The starting design was a 68-residue minibinder that lay with its second and third helices against a CBS domain-containing protein from Archangiaceae. All complexes were modelled, and all binding outcomes were predicted from them rather than measured.

Target sequence: MRQKPSFAEKLSTMEVALVPTDTVLRALGVMERYRVRLLPVLGEAGRMVGLLSREHVMSAWEVDPLLPVSLVMAACGAPRPPEPRLVSW

Starting binder sequence: PSVIEMIESAIKWMEKNAVSEKMKEMVKLLKEETERAIKENDDSSLYHLYAISQILLNIVKEEKAANQ

In silico complex, binder last:
């Protein structure tokens, strides 16, 4: 029996996401265009760094629709890295 | 298993296994939106929510491993 597409295929077909610098204004437009109320925010290498809900968007709208979504989303949390020793170039 | 069953299984596992309060908040957001989509028969949202659930599941697994 053939299984549904694998986990990786589901991720690769995900078409609706934001980046941290997207504005609340853009986020609302995406939500309305695609008829979704929860959006992943993807950081480096497409790694999810947070989730943005319609409630986050509506609350932020009262403050400033040009705020970046990174300031209003539910974040995955700051990494607790040991960061490598700083090598700034 | 149905899309709904797969999402609900992922949520149940993540509720038991999320470590940080931020991760628990994200699981709660997914759960609440899934419940709405089911109640309203919003099939297009369910596909989107399934994809989110699978991404979040991997993140919760990584967080748990890093904190064990």
């Amino acid at each position: 029996m053939r299984q549904k597409p694998s986990f990786a295929e589901k991720l690769s077909t995900m078409e609706v996401a934001l980046v941290p610098t997207d504005t609340v204004l853009r986020a609302l437009g995406v939500m309305e265009r695609y008829r979704v109320r929860l959006l992943p925010v993807l950081g480096e290498a497409g790694r999810m760094v947070g989730l943005l809900s319609r409630e986050h968007v509506m609350s932020a709208w009262e403050v400033d629709p040009l705020l970046p979504v990174s300031l209003v989303m539910a974040a995955c949390g700051a990494p607790r890295p040991p960061e490598p020793r700083l090598v700034s170039w | 298993p149905s899309v709904i069953e797969m999402i609900e299984s992922a949520i149940k596992w993540m509720e038991k296994n999320a470590v940080s309060e931020k991760m628990k908040e994200m699981v709660k957001l997914l759960k609440e939106e899934t419940e709405r989509a089911i109640k309203e028969n919003d099939d297009s949202s369910l596909y989107h929510l399934y994809a989110i659930s699978q991404i979040l599941l991997n993140i919760v697994k990584e967080e748990k491993a890093a904190n064990q």

On binder helix 2, Met23, Glu25 and Met26 covered target Gly50, Leu51, Ala74 and Cys76. Binder Leu29 met target His56, while binder Glu33 and Arg36 lay against target Arg37. On helix 3, Ser45 and His48 hydrogen-bonded to the target backbone, and Leu49, Ile52, Ile55, Leu56 and Ile59 lined a hydrophobic surface that included target Leu38, Pro40, Met48 and Leu51. Binder Glu62 formed a salt bridge with target Arg47. Each mutant was made from the running best binder, initially this design.

## Mutant 1

Relative to the running best, Arg36Glu with Gln54Val gave a poorer predicted binder. Binder Arg36 had rested against target Arg37 despite their like charges, whereas Glu36 held no lasting contact, and neither residue at position 54 engaged the target. The pose shifted, and binder Glu33 gained a salt bridge with target Arg37. Lost packing may have outweighed the charge relief, although neither replacement was tested alone.

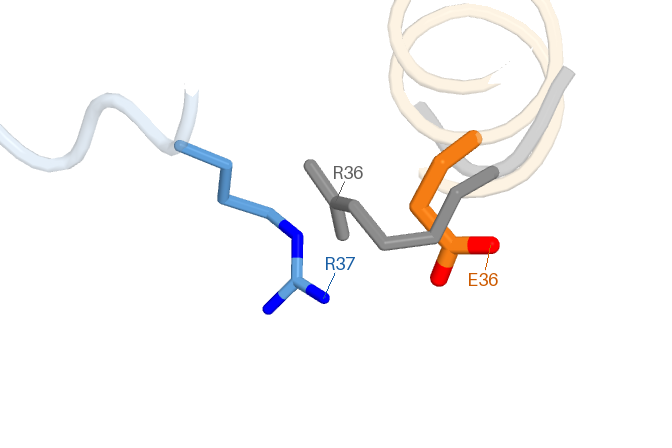
Arg36Glu beside target Arg37, with the old side chain in gray, the new one in orange and the target in blue. Here and below, any dashes link polar atoms that lie close in one sampled model; the discussion ignores those that don't recur across predictions.

## Mutant 2

Following Glu33Met and Asn58Arg, the complex was predicted to be far less stable. Binder Glu33 had lain against target Arg37 and Leu38, while binder Asn58 had no steady partner. The mutant could not be placed reliably, so its contacts were unknown. Removal of a carboxylate beside the target arginine was one plausible cause.

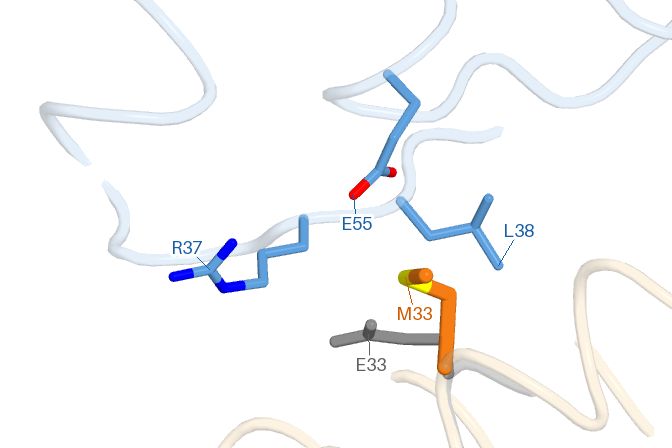
Glu33Met with target Arg37, Leu38 and Glu55.

## Mutant 3

Incorporating Glu33Trp and Leu49Met was expected to reduce affinity sharply. Both original residues had touched target Leu38, one from each helix, and no dependable binding pose emerged without them. A bulky indole might have crowded this site, and flexible methionine might have fitted less well than leucine, but their effects could not be separated.

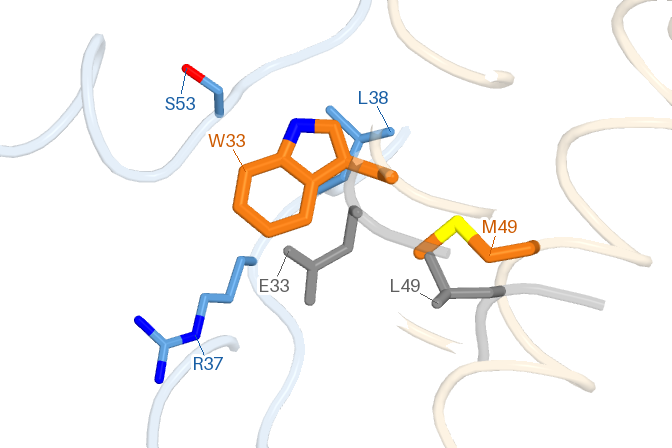
Glu33Trp and Leu49Met with target Arg37, Leu38 and Ser53.

## Mutant 4

In terms of predicted binding, Ala51Leu was neither a clear gain nor a clear loss, and it was not kept. Neither side chain at this helix 3 position made steady contact with the target, so the added hydrophobic bulk apparently found nothing to cover.

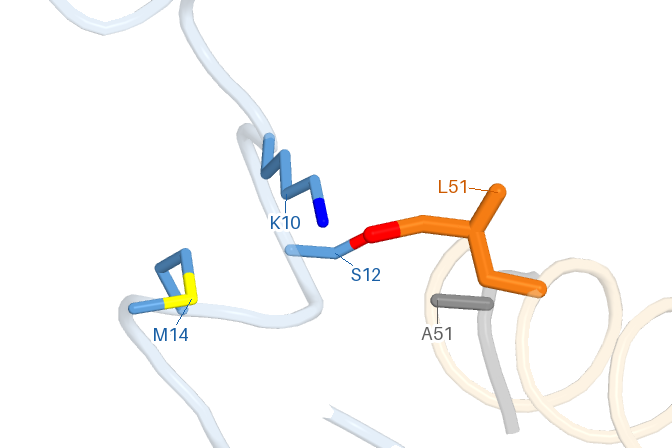
Ala51Leu with target Lys10, Ser12 and Met14.

## Mutant 5

The Lys22Gln mutant was predicted to associate with the target more readily than the running best. On helix 2, Lys22 had only grazed the target loop at Ala75, Cys76 and Gly77, whereas Gln22 settled against that glycine. A shorter, neutral amide may have suited the exposed backbone better than a long, charged side chain. This mutant became the running best.

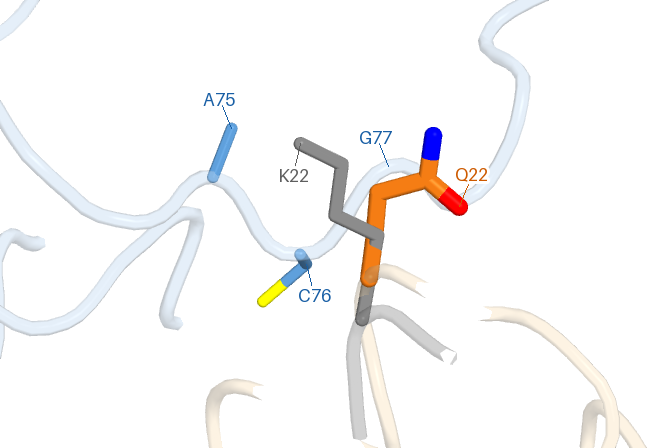
Lys22Gln with target Ala75, Cys76 and Gly77.

## Mutant 6

Compared with the running best, Leu29Lys made a far poorer predicted binder. Leu29 of helix 2 had packed against target His56, but the lysine merely brushed target Leu38, Glu55, His56 and Ala74 and formed no salt bridge. The replacement probably traded useful nonpolar packing for an unpaired charge in the interface.

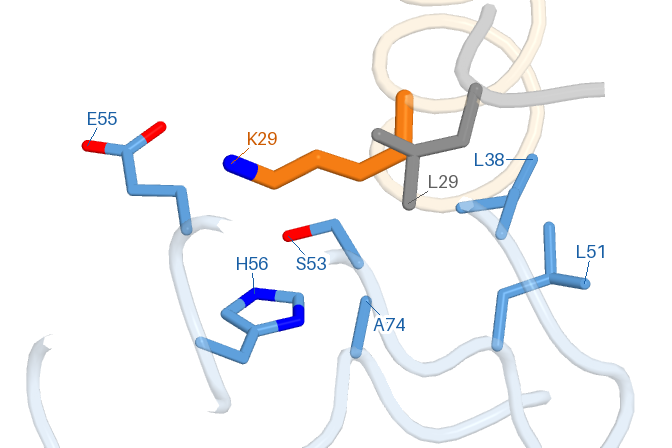
Leu29Lys with target Leu38, Glu55, His56 and Ala74.

## Mutant 7

After Arg36Tyr and Tyr50Ile, the modelled complex was about equally stable, and neither replacement was retained. Binder Tyr36 preserved the packing against target Arg37 without the like charge, while binder position 50 exchanged target Phe7 for Leu11. Binder Glu33 gained a salt bridge to target Arg37 but stopped packing against it. These exchanges appeared to be minor or to cancel.

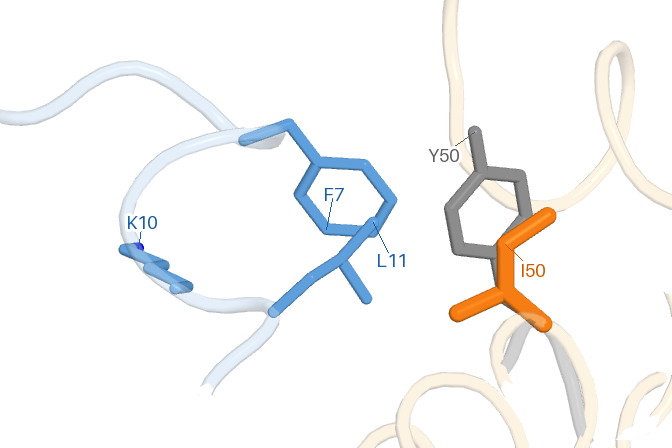
Tyr50Ile with target Phe7, Lys10 and Leu11.

## Mutant 8

Introducing Tyr47Met left the computed affinity essentially unaltered. Neither tyrosine nor methionine at this helix 3 position engaged the target consistently, which fitted the neutral result. The running best kept its tyrosine.

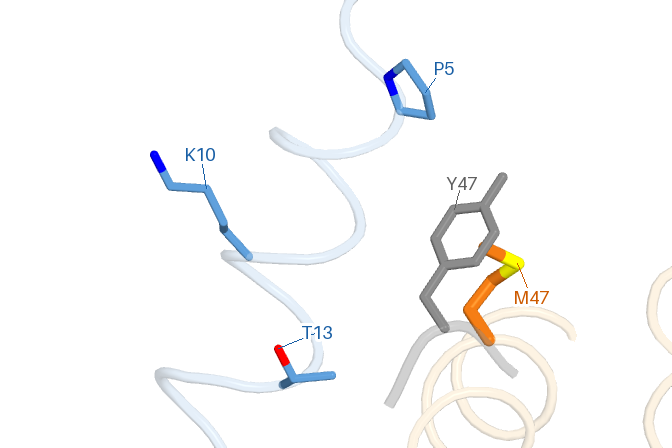
Tyr47Met with target Pro5, Lys10 and Thr13.

## Mutant 9

For predicted binding, Ser45Arg was an improvement over the running best. Like the serine, Arg45 of helix 3 hydrogen-bonded to the backbone of target Arg35, but its longer side chain also lay against target Arg37. Binder Glu33 gained a salt bridge with that same arginine, while coming close to the like charge of target Glu55. The added packing and ion pair plausibly outweighed the cost of another positive charge near this basic loop. The replacement was carried forward with Gln22.

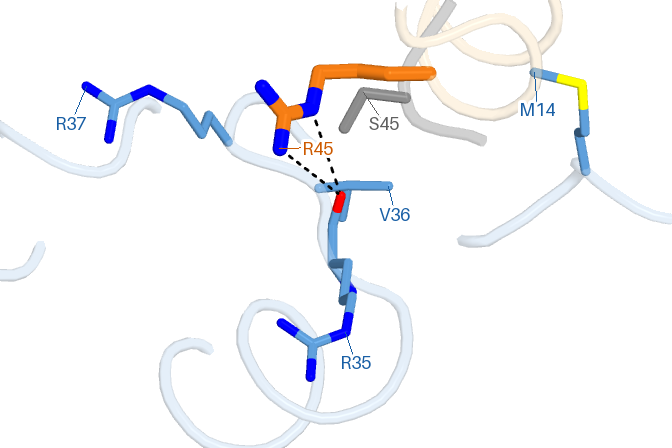
Ser45Arg with target Met14, Arg35, Val36 and Arg37.

## Mutant 10

The mutant bearing Arg36Val and His48Val was predicted to associate far less readily than the running best. Binder Arg36 had leaned on target Arg37, and binder His48 had contacted target Val16 and Val36 while hydrogen-bonding to the backbone of target Leu38. No trustworthy pose was obtained. A valine side chain cannot supply that hydrogen bond, a likely liability, although shortening residue 36 could also have contributed.

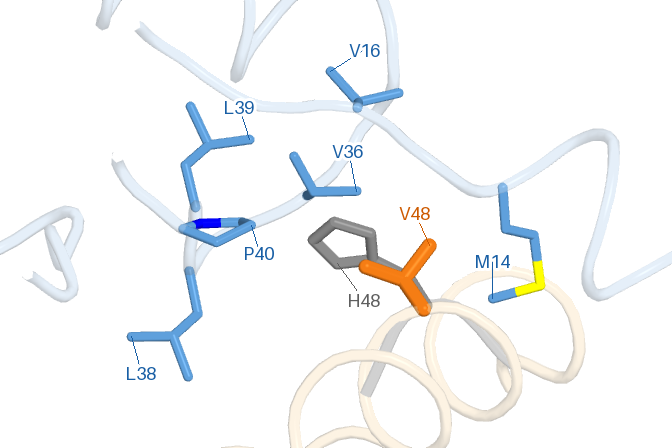
His48Val, overlaid on the earlier design's pose, with target Val16, Val36, Leu38 and Pro40.

## Mutant 11

Relative to the running best, Ser44Phe yielded a roughly equivalent predicted binder and was not adopted. Binder Ser44 had lacked a steady partner, whereas the phenyl ring reached target Lys10, Tyr34 and Val36. Meanwhile, the hydrogen bond from binder His48 moved from the backbone of target Leu38 to that of target Val16. This rearrangement may have offset any benefit of the new packing.

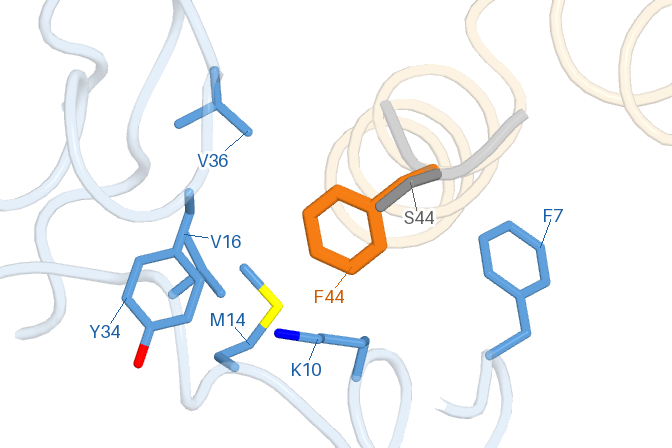
Ser44Phe with target Lys10, Val16, Tyr34 and Val36.

## Mutant 12

Following Leu49Pro and Tyr50Phe, the computed complex was much less stable. Binder position 49 lost its contact with target Leu38, while position 50 stayed against target Phe7. Binder Arg45 shifted its packing from target Arg37 to the likewise positive Arg35, and binder Glu33 was no longer near target Glu55. Proline was the likelier cause, since it removed a hydrophobic contact and tends to distort helices, but it was not tested alone.

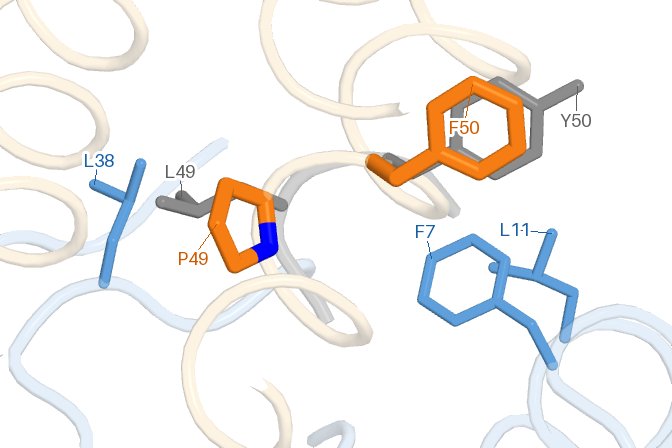
Leu49Pro and Tyr50Phe with target Phe7, Leu11 and Leu38.

## Mutant 13

Incorporating Glu33Leu and His48Val was predicted to lower affinity greatly. The binder's position on the target became uncertain. Neither nonpolar side chain could have reproduced the polar contact it replaced: the salt bridge from binder Glu33 to target Arg37, or the hydrogen bond from binder His48 to target Leu38. Either loss, or both, might have been responsible.

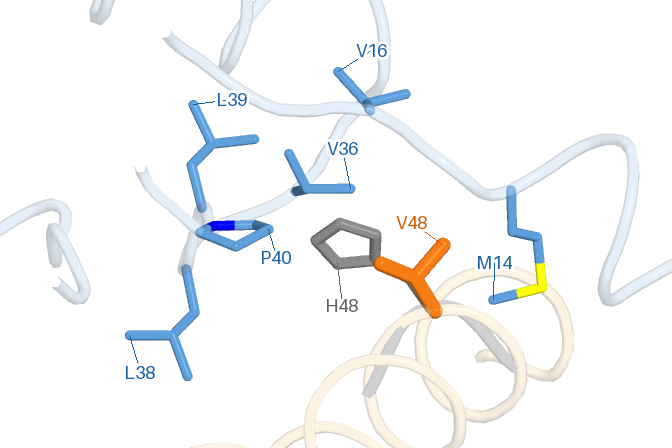
His48Val, superimposed on the earlier design's pose, with target Val16, Val36, Leu38 and Pro40.

## Mutant 14

In modelled binding, Tyr50Met was about level with the running best and was not kept. Methionine lay against target Phe7 as tyrosine had, suggesting that this helix 3 contact required neither an aromatic ring nor a hydroxyl group.

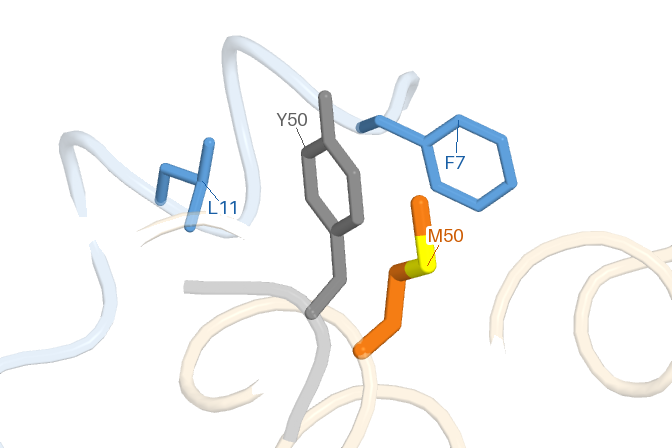
Tyr50Met with target Phe7 and Leu11.

## Mutant 15

With Met23Asn and Glu32Lys, the binder was expected to associate more readily than the running best. Binder Met23 had rested on target Cys76, whereas Asn23 hydrogen-bonded to the backbone of target Gly77. Further along helix 2, Glu32 had made no lasting contact, but Lys32 formed a salt bridge with target Glu55. Both replacements added a complementary polar contact, so neither could be credited alone. Both entered the running best.

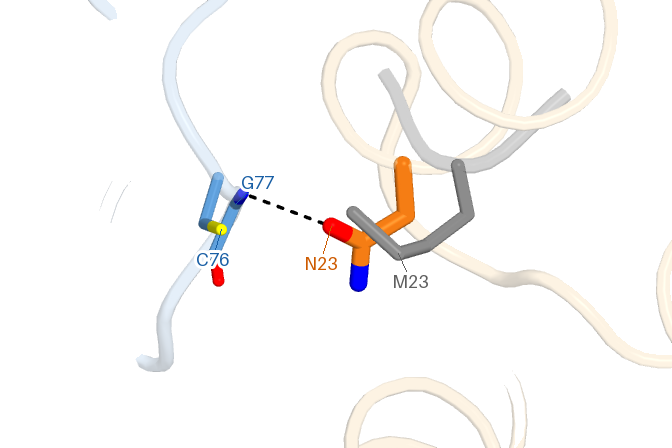
Met23Asn with target Cys76 and Gly77.

## Mutant 16

Against the running best, Glu33Tyr produced a much poorer predicted binder. The tyrosine contacted target Arg37, Leu38 and Ser53 but could not maintain the glutamate's salt bridge. Binder Arg36 also lost contact with target Arg37, which now paired with binder Glu40. Neither that pairing nor the ring's packing appeared to compensate, implying that an acidic side chain mattered at position 33 specifically.

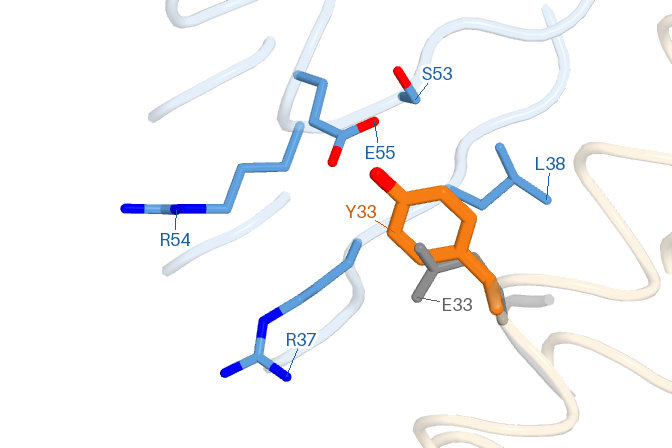
Glu33Tyr with target Arg37, Leu38, Ser53 and Glu55.

## Mutant 17

When Tyr47Met was made in the current running best, the complex was predicted to be about equally stable. In this background binder Tyr47 touched target Phe7, and methionine gave up that contact, which therefore seemed to contribute little. The replacement was again set aside.

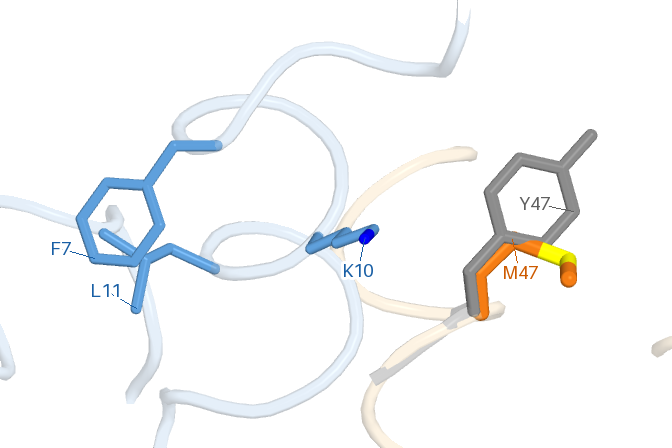
Tyr47Met with target Phe7, Lys10 and Leu11.

## Mutant 18

Introducing Tyr50Ile alone was not expected to alter affinity appreciably. Binder Tyr50 had lain against target Phe7, whereas the isoleucine found no steady partner, again suggesting that this patch was dispensable. The running best was left unchanged.

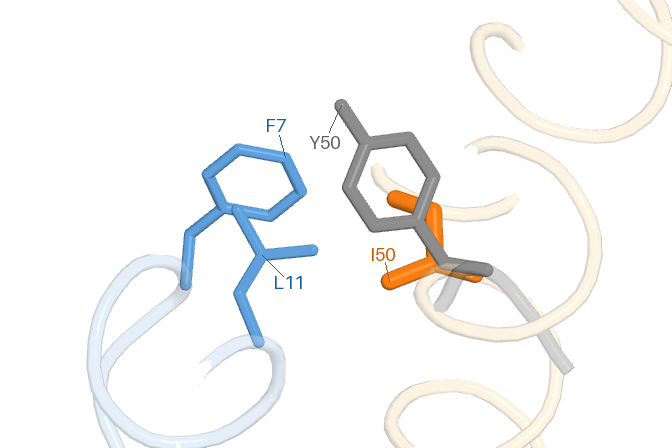
Tyr50Ile with target Phe7 and Leu11.

## The resulting design

The best design overall was mutant 15, which carried Lys22Gln, Met23Asn, Glu32Lys and Ser45Arg. It was predicted to bind far better than the starting design, and its interface was modelled with confidence.

Final binder sequence: PSVIEMIESAIKWMEKNAVSEQNKEMVKLLKKETERAIKENDDSRLYHLYAISQILLNIVKEEKAANQ

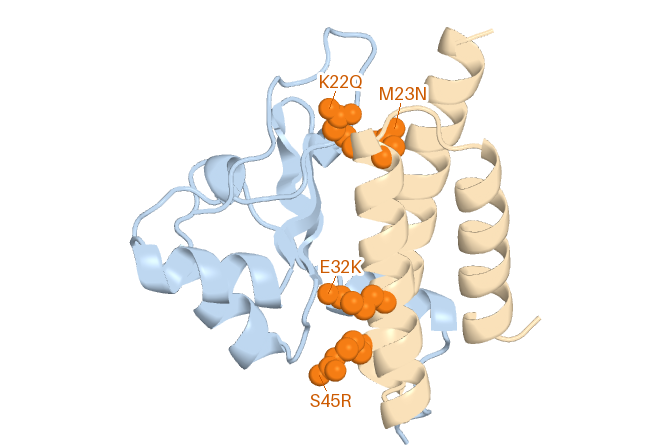
The whole final complex, with the target in pale blue, the binder in pale orange and the side chains that differ from the start as orange spheres.

## What the predictions favored

The predictions favored hydrophobic packing on the target's strands, bordered by well-placed polar contacts. Binder Met26, Leu49, Ile52, Ile55 and Ile59 covered the surface around target Leu38, Pro40, Met48 and Leu51, and binder Glu62 paired with target Arg47. Of these binder positions only 49 was varied, so the case for the others rested on their modelled contacts.

Around target Arg35 to Leu38, the preferred binder had glutamate at 33 for a salt bridge, arginine at 45 for packing and a backbone hydrogen bond, and histidine at 48 for another such bond, although His48 was replaced only in double mutants. A large side chain at 36, arginine or tyrosine, preserved packing on target Arg37. Elsewhere, the predictions favored leucine at binder position 29, glutamine at 22 against target Gly77 and, as a pair, asparagine at 23 by the same glycine and lysine at 32 opposite target Glu55.

The changes to avoid were nonpolar or aromatic residues at binder position 33 and lysine at 29. On the evidence of double mutants, so were valine at 48, proline at 49 and glutamate or valine at 36. The replacements tried at 44, 47, 50 and 51 made little predicted difference, even when they added or removed packing. The predicted gains came instead from polar or charged side chains that reached the target's loop backbone or an opposite charge while leaving the central hydrophobic packing intact.